# Mutating a minibinder against a DUF2493 protein

The target was a DUF2493 domain-containing protein from Isosphaeraceae, possibly a single domain of it.

Target sequence: MRIIVTGDRKWYVPELAEAILARLILRYGGSLVIVHGAATGVDQSFSEACADSGIEQERHPARWEDVYVEGAVVRHDRKRPYNANAGPMRNAEMVALGADMCIALHRRIRLSKGTRDCALRAIEARVPTYLIESELGEPRRLSFSDLV

Starting binder, 94 residues: RRRRRRRRRRRERREALREMAEAWDDFQDALNRLKSGSGDPKRNMRAIYRAILRFFRPLKAMDPETRDILLSDLRDAYVEAEEAYEEQIARERR

Here is the predicted structure of the unmutated complex.
């Protein structure tokens, strides 16, 4: 059971991550792999919970300094050049490796760039995709039209 | 070499069983607090989730039939916890 987790880099939710992972164990048993972008906030919340509980995680950090890779969009508006496409490329990598589910955690996903991008890619790949918009909210199924 | 593998597997099984017993005790303690209305229901429910997370490693160490039995028992216990939580929340709203 491979589950992509994506979410707001500014939303640190360790208790919510624990609750979600516990419910995933109840539904799917001990065969879980949490696939995430190794970012702050949501990704960090799940990464810490996986490390503490021994749930397998697959980390996919964006390679911002990888400016020579095919498909890079190089920008120079900082002190060093960086690949502005590193986030979307990492999201494409995660989805291309295959997943059984995608869970997006964002309070306002339509305003996000990274989380919205990952969710759209998952939906296009026919991966069942769910959104959690608050610590008290229940997951809801996302469709392509919800995000465009 | 076969003796080393058997000794290692026995140690891992004992550790898994001990971890399960500890996780089950944690779960039951939190469930009892929920049923009695003792303490903060949200904190008690967090303890339920953390106990379930502690089951993950030992669950992986079990054979498929044992895993299915343990998961079934854990699901039943979770339903009981969820019901106790909802009842405590409803009482506090009144």
């Amino acid at each position: 059971m491979r589950i992509i987790v994506t979410g707001d880099r500014k939303w640190y939710v360790p208790e919510l991550a624990e609750a979600i992972l516990a419910r995933l164990i109840l539904r799917y048993g001990g065969s879980l792999v949490i696939v995430h972008g190794a970012a702050t906030g949501v990704d960090q919340s799940f990464s810490e919970a996986c490390a503490d509980s021994g749930i397998e995680q697959e980390r996919h950090p964006a390679r911002w300094e990888d400016v020579y890779v095919e498909g890079a969009v190089v920008r120079h508006d900082r002190k060093r050049p960086y690949n502005a496409n590193a986030g979307p490329m990492r999201n494409a990598e995660m989805v291309a490796l295959g997943a059984d589910m995608c869970i997006a955690l964002h309070r306002r996903i339509r305003l996000s760039k990274g989380t919205r991008d990952c969710a759209l890619r998952a939906i296009e790949a026919r991966v069942p995709t769910y959104l959690i918009e608050s610590e008290l909210g229940e997951p809801r199924r996302l469709s392509f039209s919800d995000l465009v | 070499r076969r003796r080393r593998r058997r000794r290692r597997r026995r140690r891992e099984r004992r550790e898994a069983l001990r971890e399960m017993a500890e996780a089950w005790d944690d779960f039951q303690d939190a469930l009892n607090r929920l049923k009695s209305g003792s303490g903060d229901p949200k904190r008690n429910m967090r303890a339920i989730y953390r106990a379930i997370l502690r089951f993950f490693r030992p669950l992986k160490a079990m054979d498929p039939e044992t895993r299915d039995i343990l998961l079934s028992d854990l699901r039943d216990a979770y339903v009981e916890a969820e019901e106790a939580y909802e009842e405590q929340i409803a009482r506090e709203r009144r």

The site centred on the target helix running through Glu15 to Arg27, the Gly29–Ser31 loop, Leu32, and the nearby Ser53–Ile55 segment. The binder faced it with its second and third helices.

All structures and effects on binding were computed, not measured. Each variant was compared with the parent sequence, the best design up to that point.

## R50Y, L53F, K60T and L71Y

Carrying these mutations, the binder was predicted to bind far worse than the parent. No reliable complex emerged. Binder Arg50 had formed a salt bridge with target Glu18, and binder Leu53 had nestled among target Glu18, Leu21, Ala22 and Ser53. Lost charge pairing and added bulk were both plausible causes.

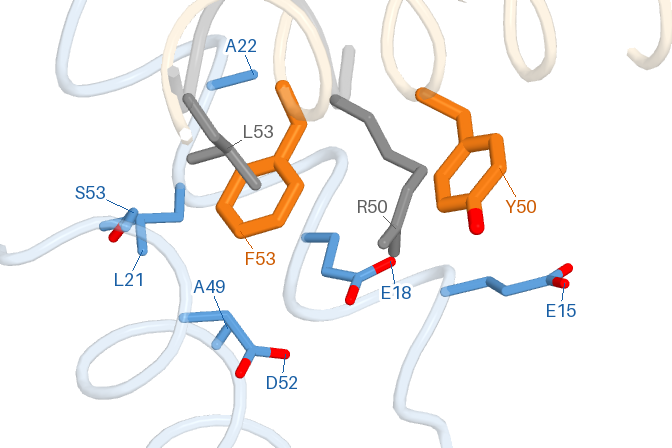
L53F and R50Y (old side chains gray, new orange) beside target Glu18, Leu21, Ala22 and Ser53 (blue). The close-ups each come from a single predicted structure, whose polar contacts are dashed; the description keeps to bonds found in a majority of the models.

## L53Y, L59I, L71F and Y78F

The complex with this variant was predicted to be much looser. Binder Tyr53 hydrogen-bonded to the backbone of target Ala49 but lost leucine's contact with Ala22. Although binder Phe71 reached target Ile25, packing by binder Arg50, Ile52 and Phe56 thinned, suggesting that the larger rings disturbed the fit.

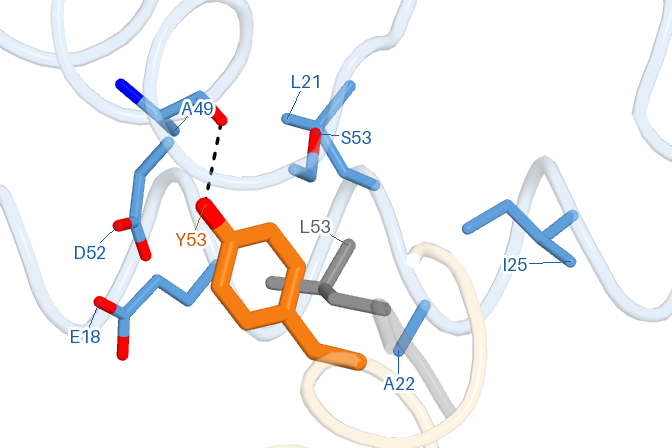
L53Y with target Glu18, Leu21, Ala22, Ala49 and Ser53.

## Y49Q, F56I, R57K and Y78L

In the predictions, these mutations hurt binding badly. Binder Phe56 had spanned target Ile25, Gly30, Leu32, Gly54 and Ile55, whereas the smaller isoleucine reached only Ile25 and Ile55. Binder Gln49 also lost target Ala22. New polar contacts elsewhere apparently could not replace the packing.

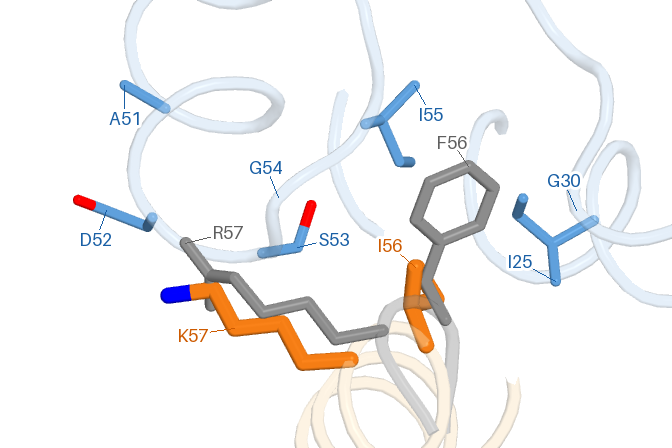
F56I and R57K with target Ile25, Gly30, Gly54 and Ile55.

## Y49F, R57E, L71Q and Y78R

With these mutations, the binder was expected to bind far more weakly. Binder Phe49 kept tyrosine's contacts, but Arg78 brought a positive charge close to target Arg23, and Glu57 only grazed the target's Gly54. Repulsion may have outweighed the new hydrogen bonds from binder Gln71 to the target backbone.

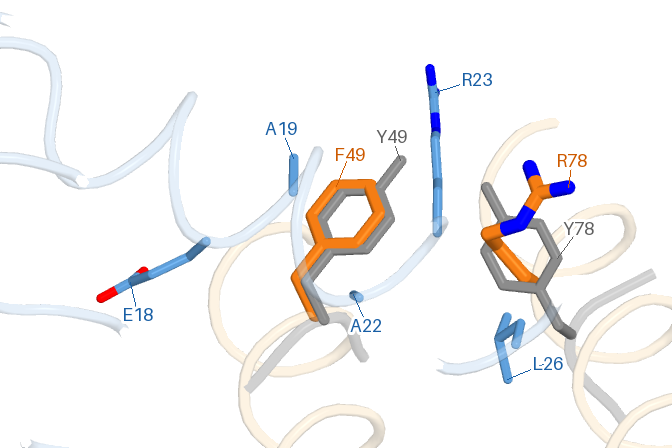
Y49F and Y78R with target Ala19, Ala22, Arg23 and Leu26.

## R46A, Y49H, F56Y and R94Q

The complex bearing these mutations was predicted to be tighter, and the variant became the parent. Binder Tyr56 kept all of phenylalanine's packing and added a hydrogen bond to the backbone of target Leu32. Binder His49 still covered target Ala19 and Ala22, while Tyr78 gained packing and a hydrogen bond with target Arg23.

Binder Ala46 gave up arginine's salt bridge to target Glu15, so that pair appeared dispensable, and Gln94 made no lasting contact. The new hydrogen bonds could explain the gain, but no mutation was tested alone.

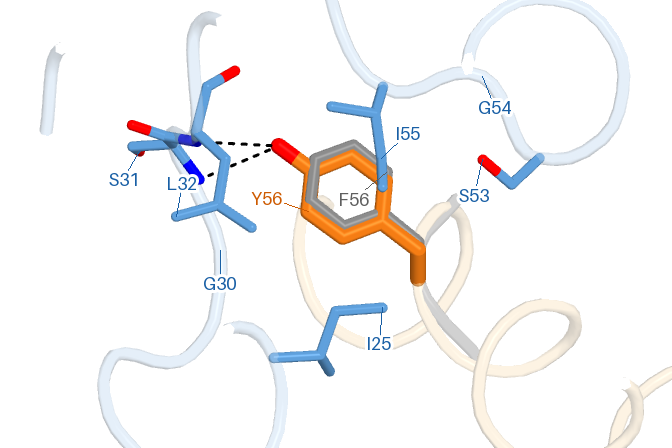
F56Y with target Ile25, Gly30, Leu32, Gly54 and Ile55.

## A46K, L53G, Y56M and R57T

These mutations greatly hurt predicted binding and left no dependable pose. Glycine removed the side chain at binder position 53 and tends to destabilize helices, while methionine lacked the ring and hydroxyl of Tyr56. Both central contacts had probably been undermined.

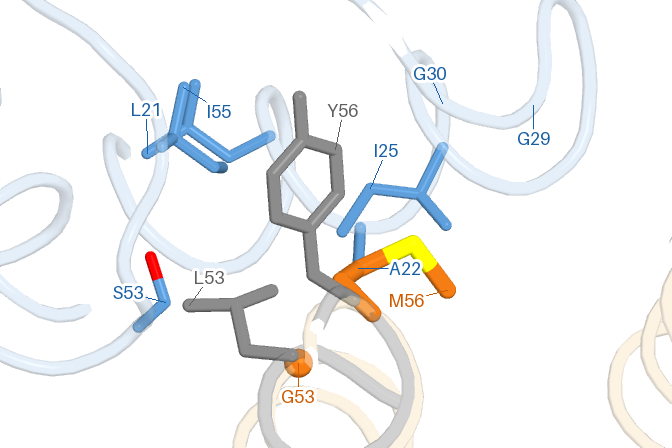
Y56M and L53G, laid onto the parent's pose, with target Leu21, Ala22, Ile25 and Ile55.

## R8E, E12D, R57K and E82V

Carrying this set, the binder was predicted to bind much like the parent, which was retained. Binder positions 8 and 12 made no lasting target contact. Binder Lys57 lost arginine's hydrogen bond to the backbone of target Asp52, and Val82 lost a salt bridge to target Arg23. Neither interaction seemed essential.

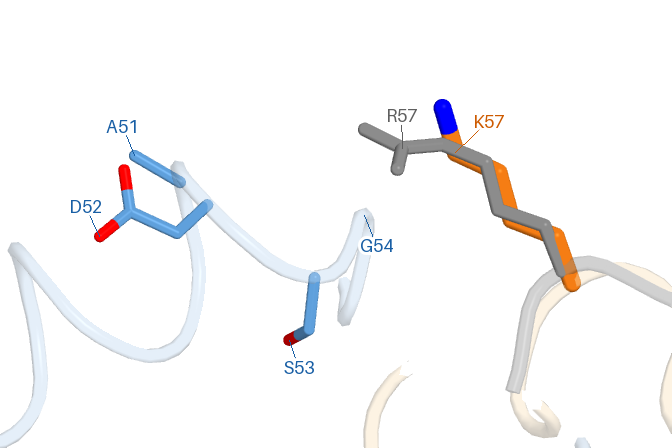
R57K with target Asp52, Ser53 and Gly54.

## R50K, R57T, L71E and E82R

This complex was expected to be far looser, and it could not be modelled with confidence. Binder Arg82 replaced a salt-bridge partner of target Arg23 with a like charge, and Glu71 put an acid where leucine had rested on target Gly29. Either might have been costly, as might shortening binder Arg50 and Arg57.

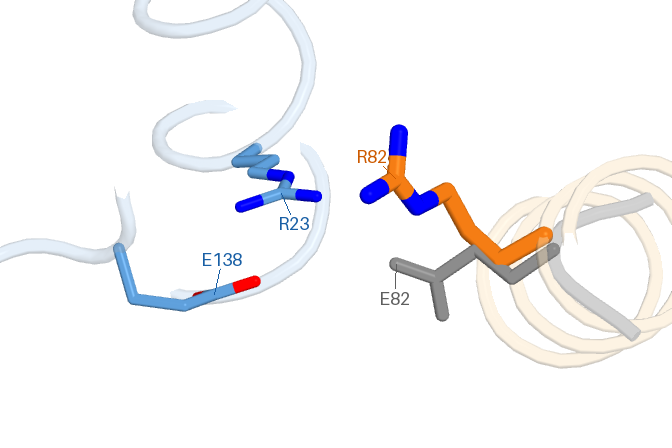
E82R, laid onto the parent's pose, with target Arg23 and Glu138.

## H49F, L53Q, Y56W and L59M

Predicted binding suffered greatly from these mutations. Polar Gln53 in the binder lost the hydrophobic contacts with target Leu21, Ala22 and Ile25. Binder Trp56 reached target Gly29 but lost Gly54 and Leu32, including the hydrogen bond. A larger ring was apparently no substitute for a well-placed one.

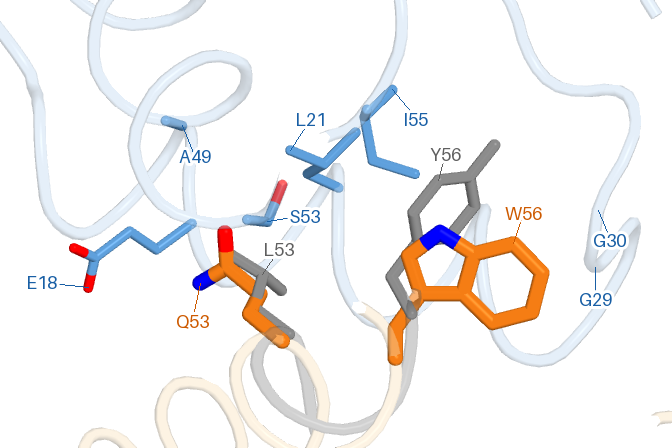
Y56W and L53Q with target Glu18, Leu21, Gly29, Gly30 and Ile55.

## L53M, Y56R, L74D and Y78H

The binder with these mutations was predicted to bind far worse, without a trustworthy pose. Binder Tyr56 had covered target Ile25 and Ile55, while Leu74 had lain against target Leu26. Placing arginine and aspartate on these greasy surfaces probably carried a cost, since charged groups resist leaving water.

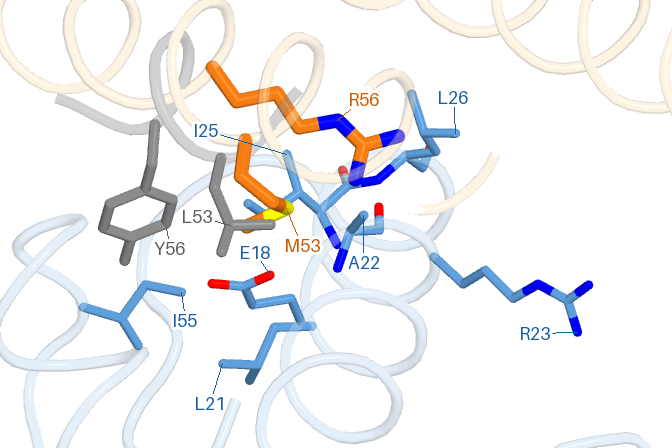
Y56R and L53M, laid onto the parent's pose, with target Leu21, Ala22, Ile25 and Ile55.

## E19M, S36N, M45Y and K60L

The complex with this variant was computed to be tighter, making it the new parent. Binder Lys60 had held no lasting contact in the previous parent, whereas leucine lay against target Gly30 and Ser31. Binder Tyr56 exchanged its contact with Gly30 for Ser31, and Ile52 lost target Ile25.

Binder Tyr45 only brushed target Arg23, and Met19 and Asn36 stayed off the interface. Nonpolar coverage of the loop was the likeliest explanation, though K60L was not isolated.

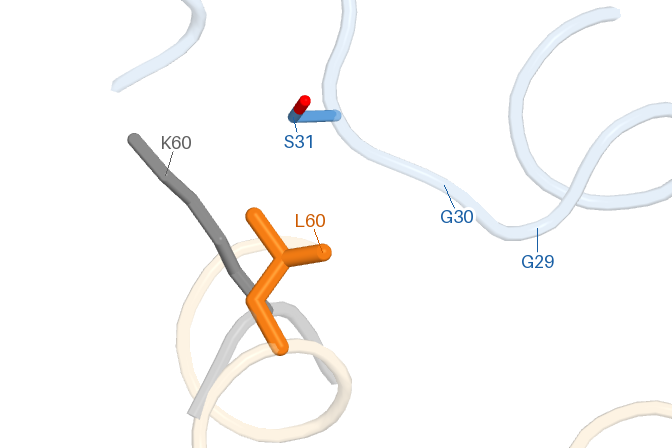
K60L with target Gly29, Gly30 and Ser31.

## D25N, D26E, A47L and H49Y

These mutations hurt predicted binding. Only position 49 of the four touched the target. Binder Tyr49 kept target Ala19 and Ala22 and hydrogen-bonded to Arg23, while binder Tyr78 lost its hold on that arginine and Ala46 lost target Glu15. The two tyrosines may have competed for Arg23.

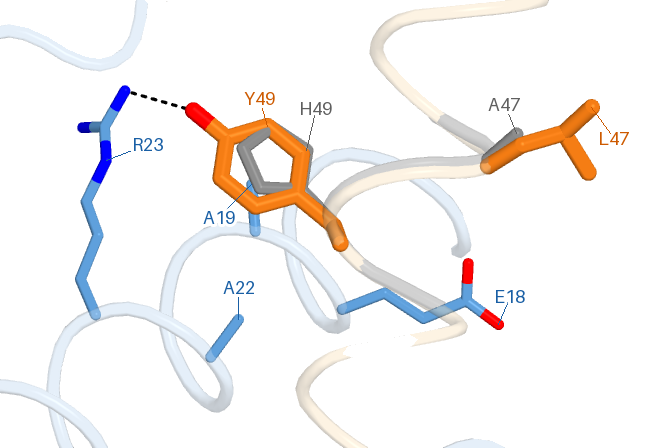
H49Y and A47L with target Glu18, Ala19, Ala22 and Arg23.

## L53Q, L59Q, R67N and Y78L

Carrying these mutations, the binder was expected to bind much more weakly, and its placement was uncertain. Binder Gln53 again put a polar group where leucine had met target Leu21 and Ala22, and Leu78 could not reproduce tyrosine's hydrogen bond to target Arg23. Both plausibly contributed.

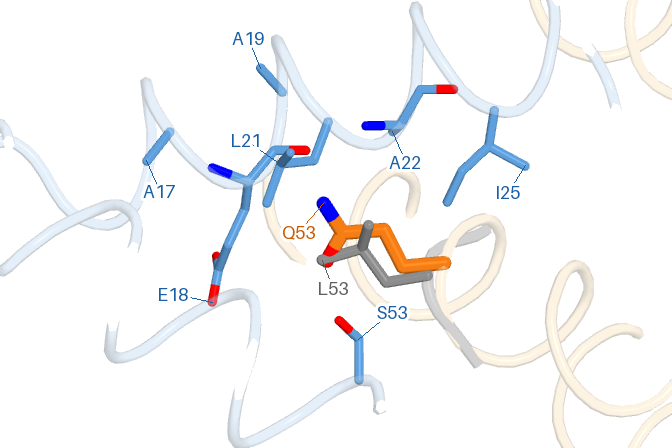
L53Q, laid onto the parent's pose, with target Glu18, Leu21, Ala22 and Ser53.

## R10A, E12D, H49E and L60K

The resulting complex was predicted to be far looser. Binder Lys60 gave up leucine's packing on target Gly30 and Ser31. Binder Glu49 still touched target Ala19 and Ala22, but brought an acid near Glu18, and binder Tyr78 lost packing on target Arg23. With some contacts regained elsewhere, these changes did not fully explain the size of the drop.

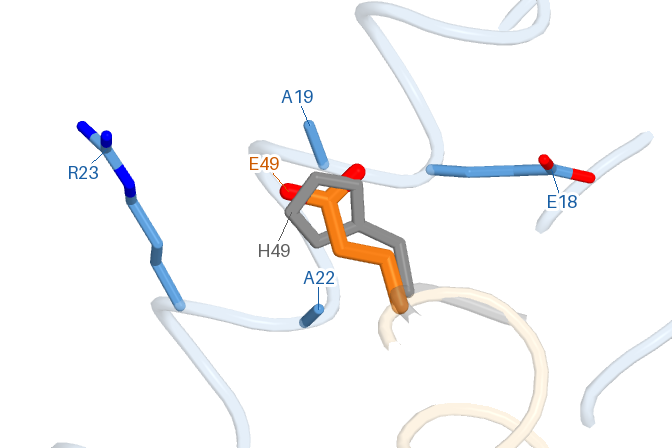
H49E with target Glu18, Ala19, Ala22 and Arg23.

## L59F, L71D, L74I and Y78D

This set severely hurt modelled binding and yielded no credible pose. Aspartates replaced binder Leu71, which had covered target Gly29, and Tyr78, which had covered target Leu26 and Arg23. Any attraction to that arginine probably could not repay the lost nonpolar surface.

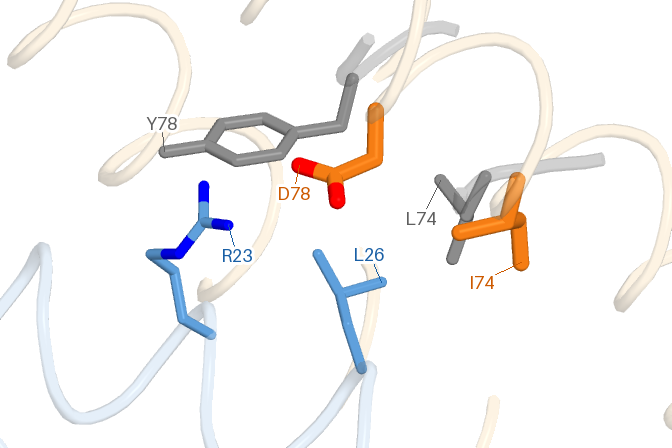
Y78D and L74I, laid onto the parent's pose, with target Arg23 and Leu26.

## The final design

The best design combined R46A, Y49H, F56Y and R94Q with E19M, S36N, M45Y and K60L. It had a confidently modelled interface and was predicted to bind better than the starting binder.

Final sequence: RRRRRRRRRRRERREALRMMAEAWDDFQDALNRLKNGSGDPKRNYAAIHRAILRFYRPLLAMDPETRDILLSDLRDAYVEAEEAYEEQIARERQ

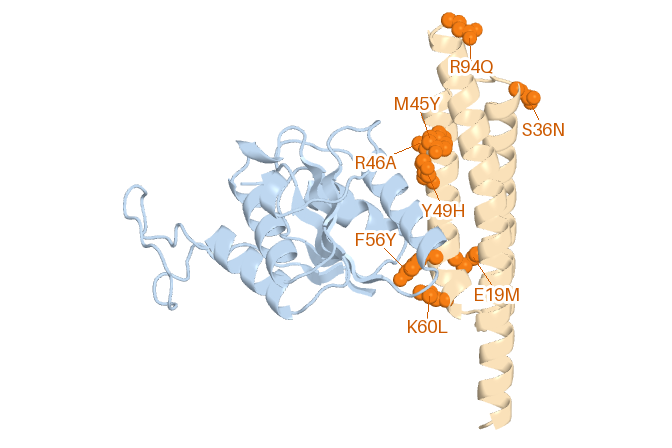
The final complex, with the target pale blue, the binder pale orange and side chains differing from the start as orange spheres.

## What this target wants from a binder

Because mutations came in groups, these preferences remained inferences. At the centre, the predictions favored binder Leu53 against target Leu21 and Ala22, and Tyr56 across target Ile25 and Ile55, hydrogen-bonded to the Leu32 backbone. Around them, they favored binder His49 over target Ala19 and Ala22, Arg50 paired with target Glu18, and Leu60 on the glycine-rich loop.

On the binder's third helix, they favored Leu71 on target Gly29, with Leu74, Arg75 and Tyr78 around target Leu26 and that tyrosine also engaging Arg23. Salt bridges from binder positions 46 and 82 appeared optional.

The predictions disfavored charges on the hydrophobic patch, positive groups beside target Arg23, and anything but phenylalanine or tyrosine among the residues tried at binder position 56. Every variant that replaced binder Arg50, Leu53, Leu59, Leu71, Leu74 or Tyr78 was predicted to bind far worse, so those were the residues to preserve.